# Mutating a minibinder against ribosomal protein uL29

The surface this binder covers is a mostly helical stretch of uL29, a protein of the bacterial large ribosomal subunit. It runs from a charged patch, past two phenylalanines and an arginine, to the start of a loop. The binder has 94 residues and three helices.

Target sequence: MKPTEVRQLSAEELESKLKDLKAELFNLRFQLTINQLDNPMRIKAVKKDIARIKTVLRENELKDSANA

Starting binder: NDPNSPEKLQIKARAEYIISMAEYYVKKIKKLPQSKPKERVLKVTKKILKILYEVLDDLGKISEAELKKKFDKALDLEDELGEASKAAAAENAQ

Modelled complex:
């Protein structure tokens, strides 16, 4: 997911995507445990997307507070 | 405390998905050779399942905000699971 695409989503959409990505990480980690994960890079990509979403959510909260 | 609010239905669906996935993989993980990383994966998974079953039990008993907090506690165990799963995968590569 590109950084510009993350910034276009609403806070509600970002929270929903965050939960879905975290659920996907459980799946990938279980697959890794039994050596059924074909592409370990998928875990890194999902973690990167999670970090981007968390950053944008924090930035949006700070902007809302600064406007007061 | 409506157990059928849109937010609670989303939490319920995600909890049920993770529970189903975890129980499926636990059966496969138990068949792996005994090791400390295997035990840790199973232990962390048991913690996750306990919290998620409590989430399902609490749907009509607590507020949306409290339910979301409890569900988020289960999600926070993902990092601990990840460390155990990496160690288990490394052990199996021997």
């Amino acid at each position: 997911m590109k950084p510009t695409e993350v910034r276009q989503l609403s806070a509600e959409e970002l929270e929903s995507k965050l939960k879905d990505l975290k659920a996907e990480l459980f799946n990938l980690r279980f697959q890794l445990t039994i050596n059924q994960l074909d592409n370990p890079m998928r875990i890194k990509a999902v973690k990167k997307d999670i970090a981007r979403i968390k950053t944008v959510l924090r930035e949006n909260e700070l902007k809302d507070s600064a406007n007061a | 405390n409506d157990p059928n609010s849109p937010e609670k239905l989303q939490i319920k669906a995600r909890a049920e998905y993770i529970i189903s996935m975890a129980e499926y993989y636990v059966k496969k993980i138990k068949k792996l050779p005994q090791s400390k990383p295997k035990e840790r994966v199973l232990k962390v998974t048991k913690k996750i399942l306990k919290i998620l079953y409590e989430v399902l039990d609490d749907l009509g008993k607590i507020s949306e905000a409290e339910l979301k907090k409890k569900f988020d506690k289960a999600l926070d165990l993902e990092d601990e699971l990840g460390e155990a799963s990496k160690a288990a995968a490394a052990e199996n590569a021997q």

All structures and binding outcomes here are computed predictions, not laboratory measurements. Mutations are always in the binder, and target residues are labelled as such.

## Round 1: K86D

K86, on helix 3, only grazes target L32. With K86D, the binder is predicted to bind about as before. The aspartate forms a salt bridge with target R29, but exposed ion pairs often gain little over contact with water, which may be the case here. The starting design remains the running best.

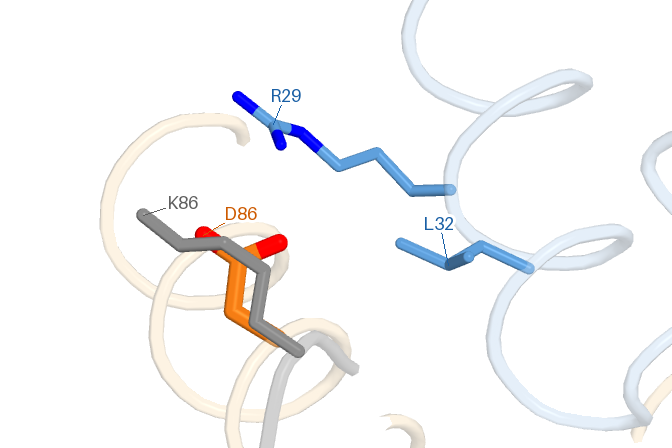
K86D beside target R29 and L32, with the old side chain gray, the new one orange and target residues blue. In every panel, a dashed line is a polar contact in that particular model; some don't hold up in repeat predictions, and the text doesn't count them.

## Round 2: R14K

R14, on helix 1, hydrogen bonds to the side chain and backbone of target S16, rests against target K19 and pairs with target D20. Introducing R14K is predicted to raise binding, and it is carried forward.

Lysine keeps all of this except the backbone bond. Elsewhere, binder Y25 gains a hydrogen bond to target N27, and binder K68 and F71 meet target K19. The smaller cation may let the helices settle more favorably.

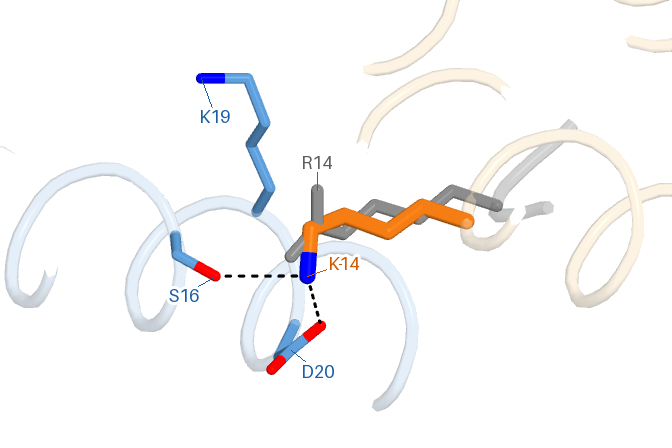
R14K with target S16, K19 and D20.

## Round 3: Y25Q, T45M and G82E

Y25, on helix 1, bonds to target N27 and lies against target F30, Q31 and I34. T45, on helix 2, also touches target F30, while G82, on helix 3, skims target R29. Versus the running best, this combination is predicted to bind far worse, so it is dropped.

Q25 contacts target F26 and F30, M45 meets target F26, and E82 forms salt bridges with target R29 and K47. However, binder M21 and A22 both lose target F30, and binder K14 loses its bond to target S16. Disturbed packing around the phenylalanine may outweigh the new ion pairs, though no single mutation can be blamed.

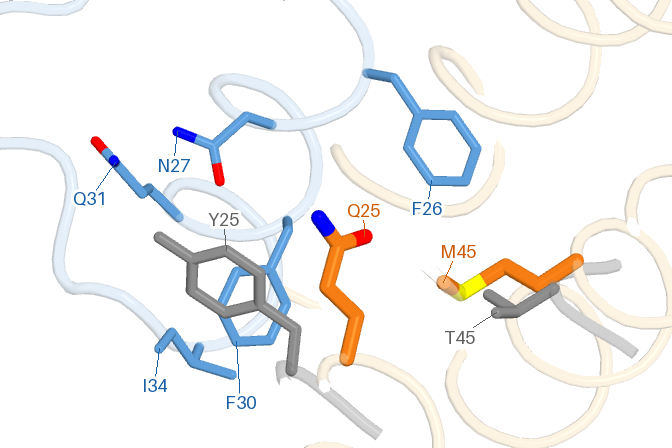
Y25Q and T45M with target F26, N27, F30, Q31 and I34.

## Round 4: L77F, G82A and N92R

All three sit on helix 3. L77 hardly reaches target F26, G82 skims target R29, and N92 hydrogen bonds to the backbone of target T33. Set against the running best, this variant has superior predicted binding, and all three mutations are kept.

R92 bonds to the backbone of target L32 and T33 and leans on target N35. A82 packs against target R29, while F77 stays peripheral. Binder E78 loses its packing against that arginine, and binder K86 brings a like charge near it. Arginine's reach at position 92 and alanine's preference for helices could both help, but this round cannot separate them.

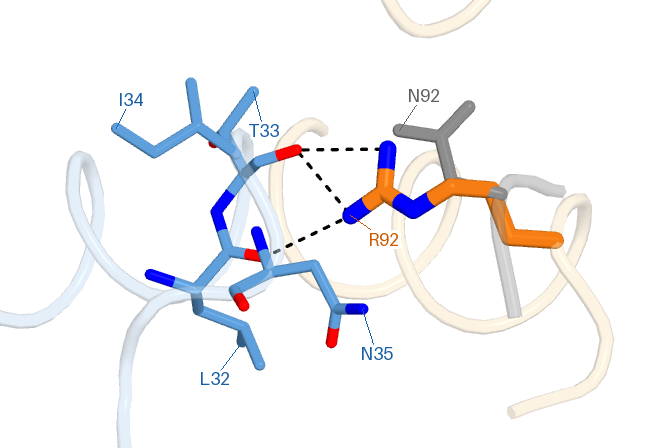
N92R with target L32, T33, I34 and N35.

## Round 5: A88V

A88, on helix 3, makes only glancing contact with target T33. Against the target, the A88V form is predicted to perform better than the running best, and it takes over.

Valine now packs against that threonine. Binder S85 also gains hydrogen bonds to target T33 and the backbone of target R29, and binder I29 reaches target F30. The added methyl groups probably fill a gap and steady the neighboring contacts.

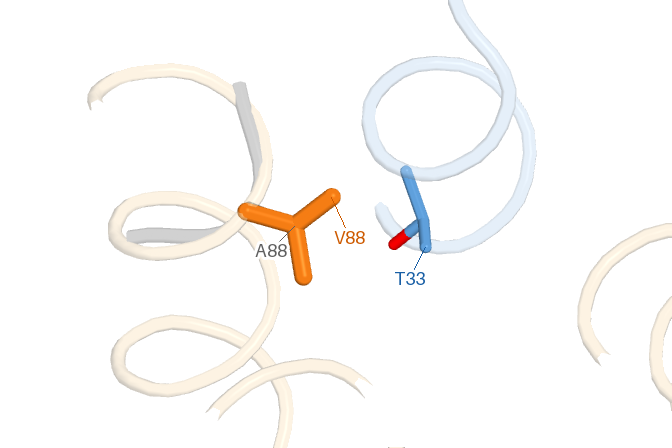
A88V with target T33.

## Round 6: F77Y

F77 sits on helix 3, just brushing target F26. Carrying F77Y, the binder is expected to bind much as before, so F77 stays. Tyrosine is equally marginal to the interface, and its hydroxyl apparently finds no partner on the target.

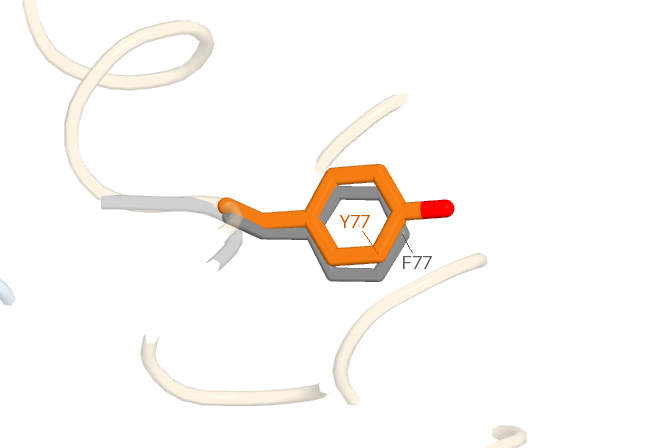
F77Y, with no target residue close enough to be drawn.

## Round 7: Y25L

Y25 spans target F30, Q31 and I34 from helix 1 and hydrogen bonds to target N27. Introducing Y25L lowers predicted binding sharply, and tyrosine is retained. No reliable bound arrangement emerges, so there are no new contacts to read. Leucine is hydrophobic but shorter and branched, which suggests that hydrophobicity alone is insufficient here.

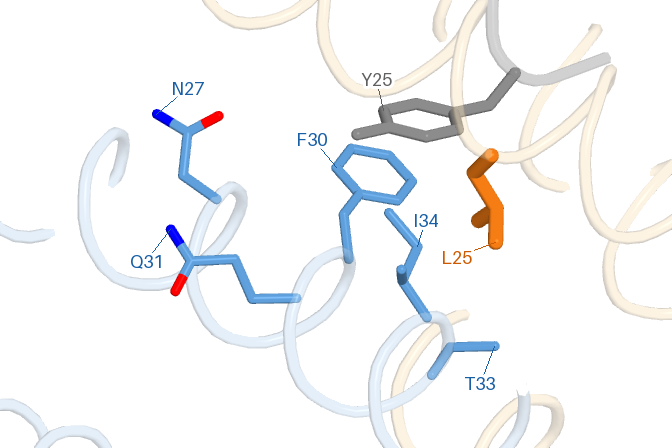
Y25L with target N27, F30, Q31, T33 and I34.

## Round 8: R92N

R92, near the end of helix 3, holds the backbone of target L32 and T33 and touches target N35. Versus the running best, the reversion R92N is predicted to bind worse, so arginine stays.

Asparagine manages only a faint contact with target T33. This isolates one of the round 4 mutations and supports a contribution from R92, probably because its long side chain can donate hydrogen bonds to carbonyls exposed where the target helix ends.

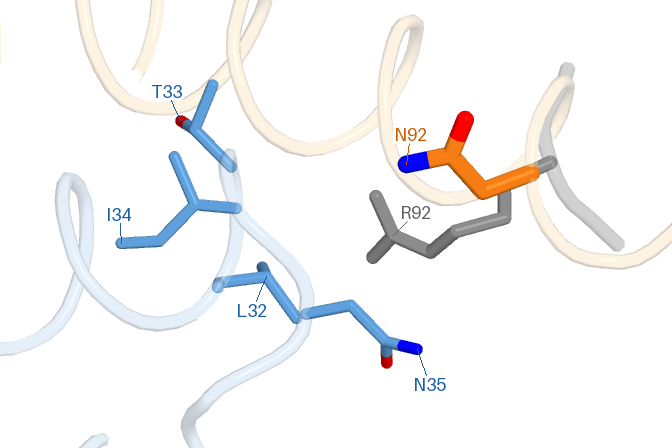
R92N with target L32, T33, I34 and N35.

## Round 9: Y25F

Y25 offers a hydrogen bond to target N27 and a packing surface to target F30, Q31 and I34. When Y25F is set against the running best, their predicted binding is about the same, and Y25 stays.

Phenylalanine loses the hydrogen bond but preserves the packing. Taken with the leucine result, this points to the aromatic ring as the important feature, with the hydroxyl dispensable.

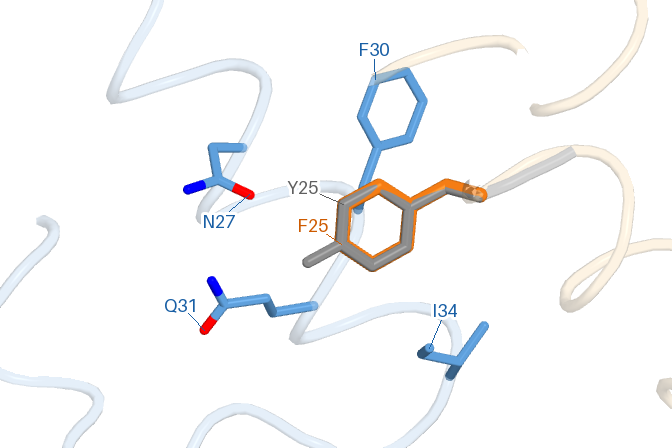
Y25F with target N27, F30, Q31 and I34.

## Round 10: Y25K

Here lysine replaces the same helix 1 tyrosine, which contacts target N27, F30, Q31 and I34. The Y25K form is predicted to perform far worse than the running best and is discarded. It cannot be placed on the target with confidence. A flexible, charged chain is presumably a poor substitute for a flat ring on this largely nonpolar patch.

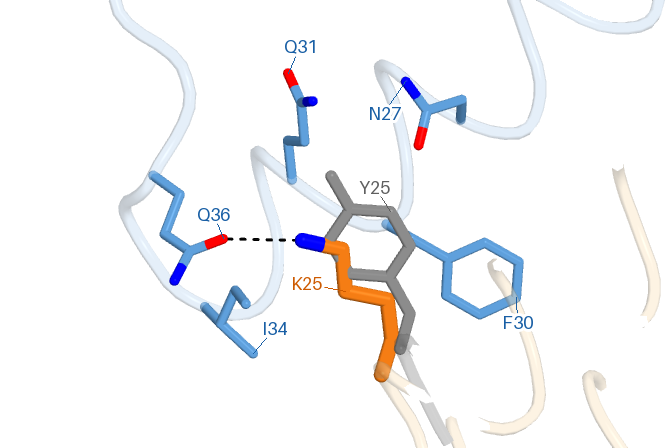
Y25K with target N27, F30, Q31, I34 and Q36.

## Round 11: I48V

I48, on helix 2, rests against target F26. With I48V, the binder is predicted to bind less readily, so isoleucine is kept.

Valine still touches the ring, but binder I18 loses it, and binder S85 loses its hydrogen bonds to target R29 and T33. Trimming a single carbon seems to shift how the binder sits, with effects well beyond the mutation.

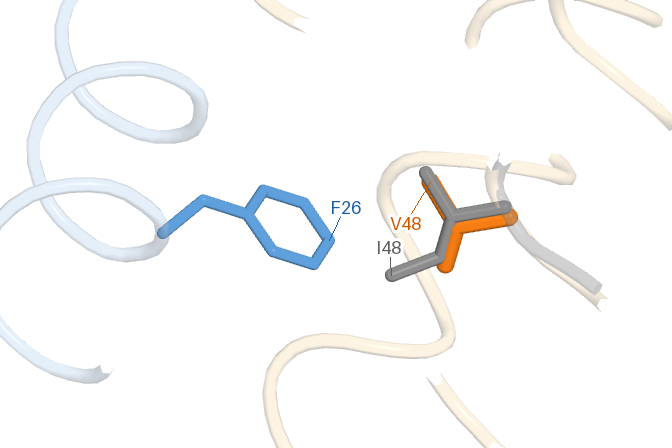
I48V with target F26.

## Round 12: Y25M, I29D and E78W

On helix 1, Y25 contacts target N27, F30, Q31 and I34, and I29 touches target F30 and T33. On helix 3, E78 lies against target L25 and F26 and pairs with target R29. Introducing all three mutations is predicted to lower binding greatly, and none is kept.

No dependable complex is obtained. Losing the ring, putting a charge beside target F30 and removing a salt bridge are all plausible causes, but their shares are unknown.

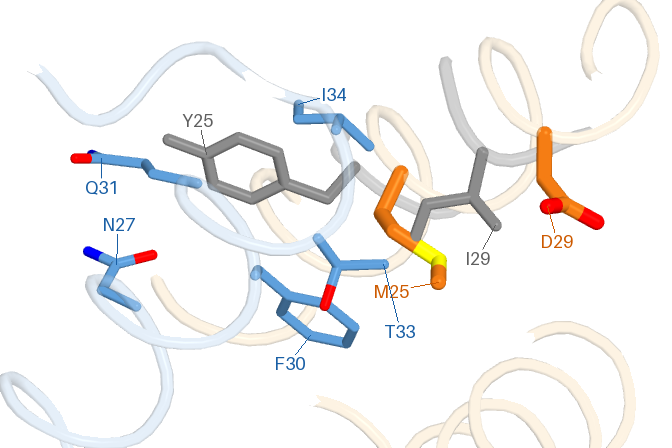
Y25M and I29D with target N27, F30, Q31, T33 and I34.

## Round 13: E78I

E78 now changes alone, starting from its salt bridge with target R29 and its packing against target L25 and F26. Versus the running best, E78I is predicted to bind far worse, and glutamate stays.

Isoleucine touches target K22, L25 and F26, and a backbone hydrogen bond links it to target R29, but the salt bridge is gone. Binder L81 and S85 each lose a contact with that arginine, and binder V41 loses target T33. The glutamate probably positions the arginine for its neighbors, a job that nonpolar packing cannot take over.

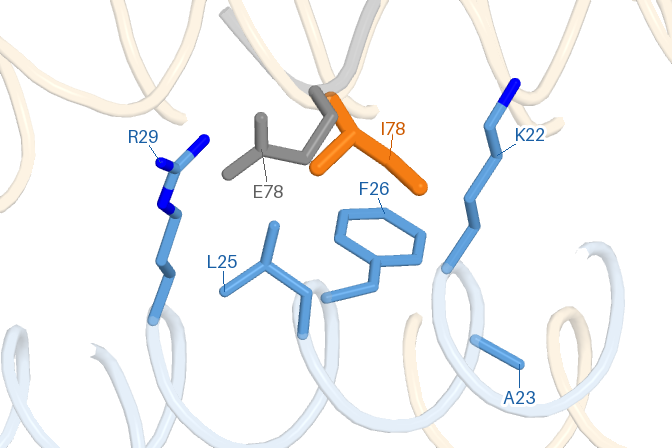
E78I with target K22, A23, L25, F26 and R29.

## Round 14: V41Q

V41, on helix 2, sits against target T33. Set against the running best, V41Q has greatly inferior predicted binding and is dropped.

Glutamine keeps the contact and adds a hydrogen bond to that threonine. Meanwhile, binder L32 loses target T33, binder I29 loses target F30, and binder Y25 loses its bond to target N27. The longer, polar side chain likely disrupts a snug cluster.

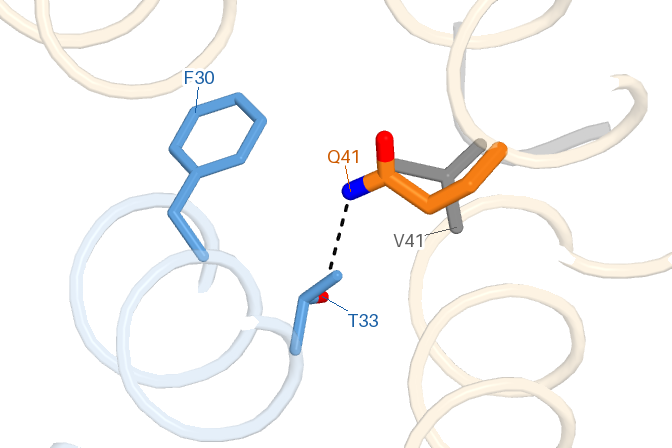
V41Q with target F30 and T33.

## Round 15: A65K

A65, on helix 3, has no consistent contact with the target. The A65K form is predicted to perform on a par with the running best, which stays unchanged. Lysine makes no lasting contact either, so its charge is probably too remote to matter.

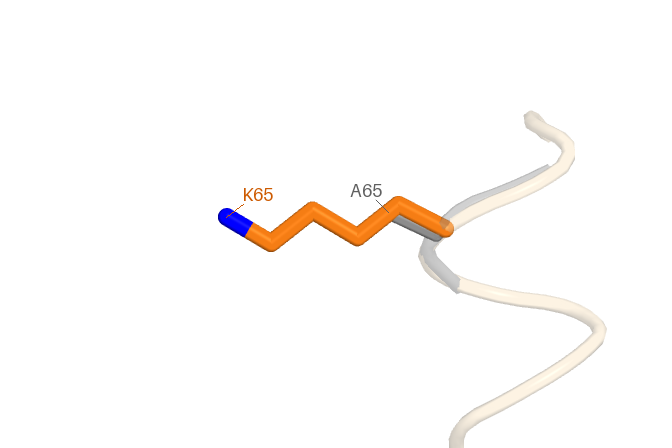
A65K, with no target residue near enough to be drawn.

## Round 16: A89V

A89, on helix 3, touches target L32. With A89V, the binder is expected to bind about as before, and alanine is retained. Valine meets the same leucine, while binder S85 loses its packing against target R29. The extra bulk appears to find no useful gap to fill.

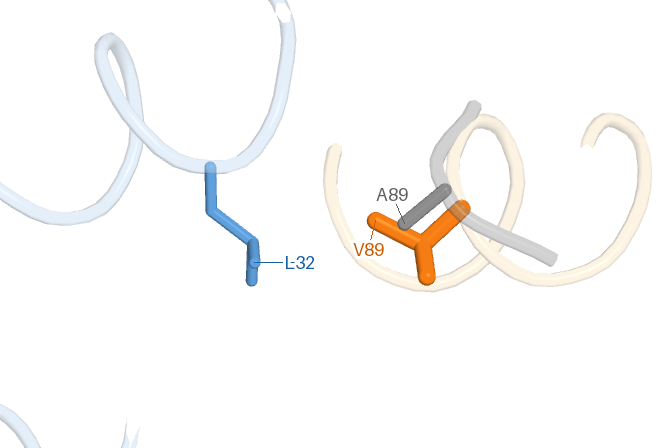
A89V with target L32.

## The resulting design

The overall best carries R14K, L77F, G82A, A88V and N92R. It is predicted to bind far better than the start, with a confidently modelled interface.

Final binder: NDPNSPEKLQIKAKAEYIISMAEYYVKKIKKLPQSKPKERVLKVTKKILKILYEVLDDLGKISEAELKKKFDKALDFEDELAEASKAVAAERAQ

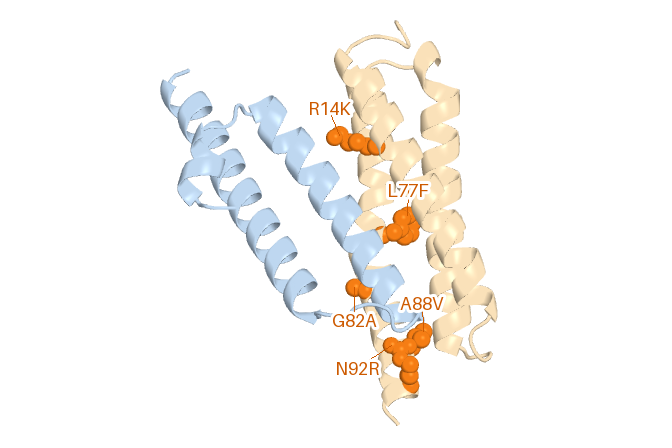
The whole complex, with the target pale blue, the binder pale orange and side chains that differ from the start as orange spheres.

## What this target wants from a binder

The predictions favor close, largely nonpolar packing around target F26, F30 and T33. That means an aromatic ring at binder position 25, either tyrosine or phenylalanine, with isoleucine at 48 and valine at 41 and 88. Binder I18, M21, I29 and L81 line the same surface, though none is tested alone.

Around this core, they favor glutamate at binder position 78 to pair with target R29, arginine at 92 to reach the backbone at the target helix's end, and lysine over arginine at 14, beside target D20. Binder positions 65, 77, 86 and 89 tolerate the single substitutions tried, without predicted gain.

They disfavor losing the ring at 25, shortening 48 or 92, removing the charge at 78, and placing a long polar side chain at 41. An added salt bridge or hydrogen bond is not expected to compensate when the surrounding packing comes apart.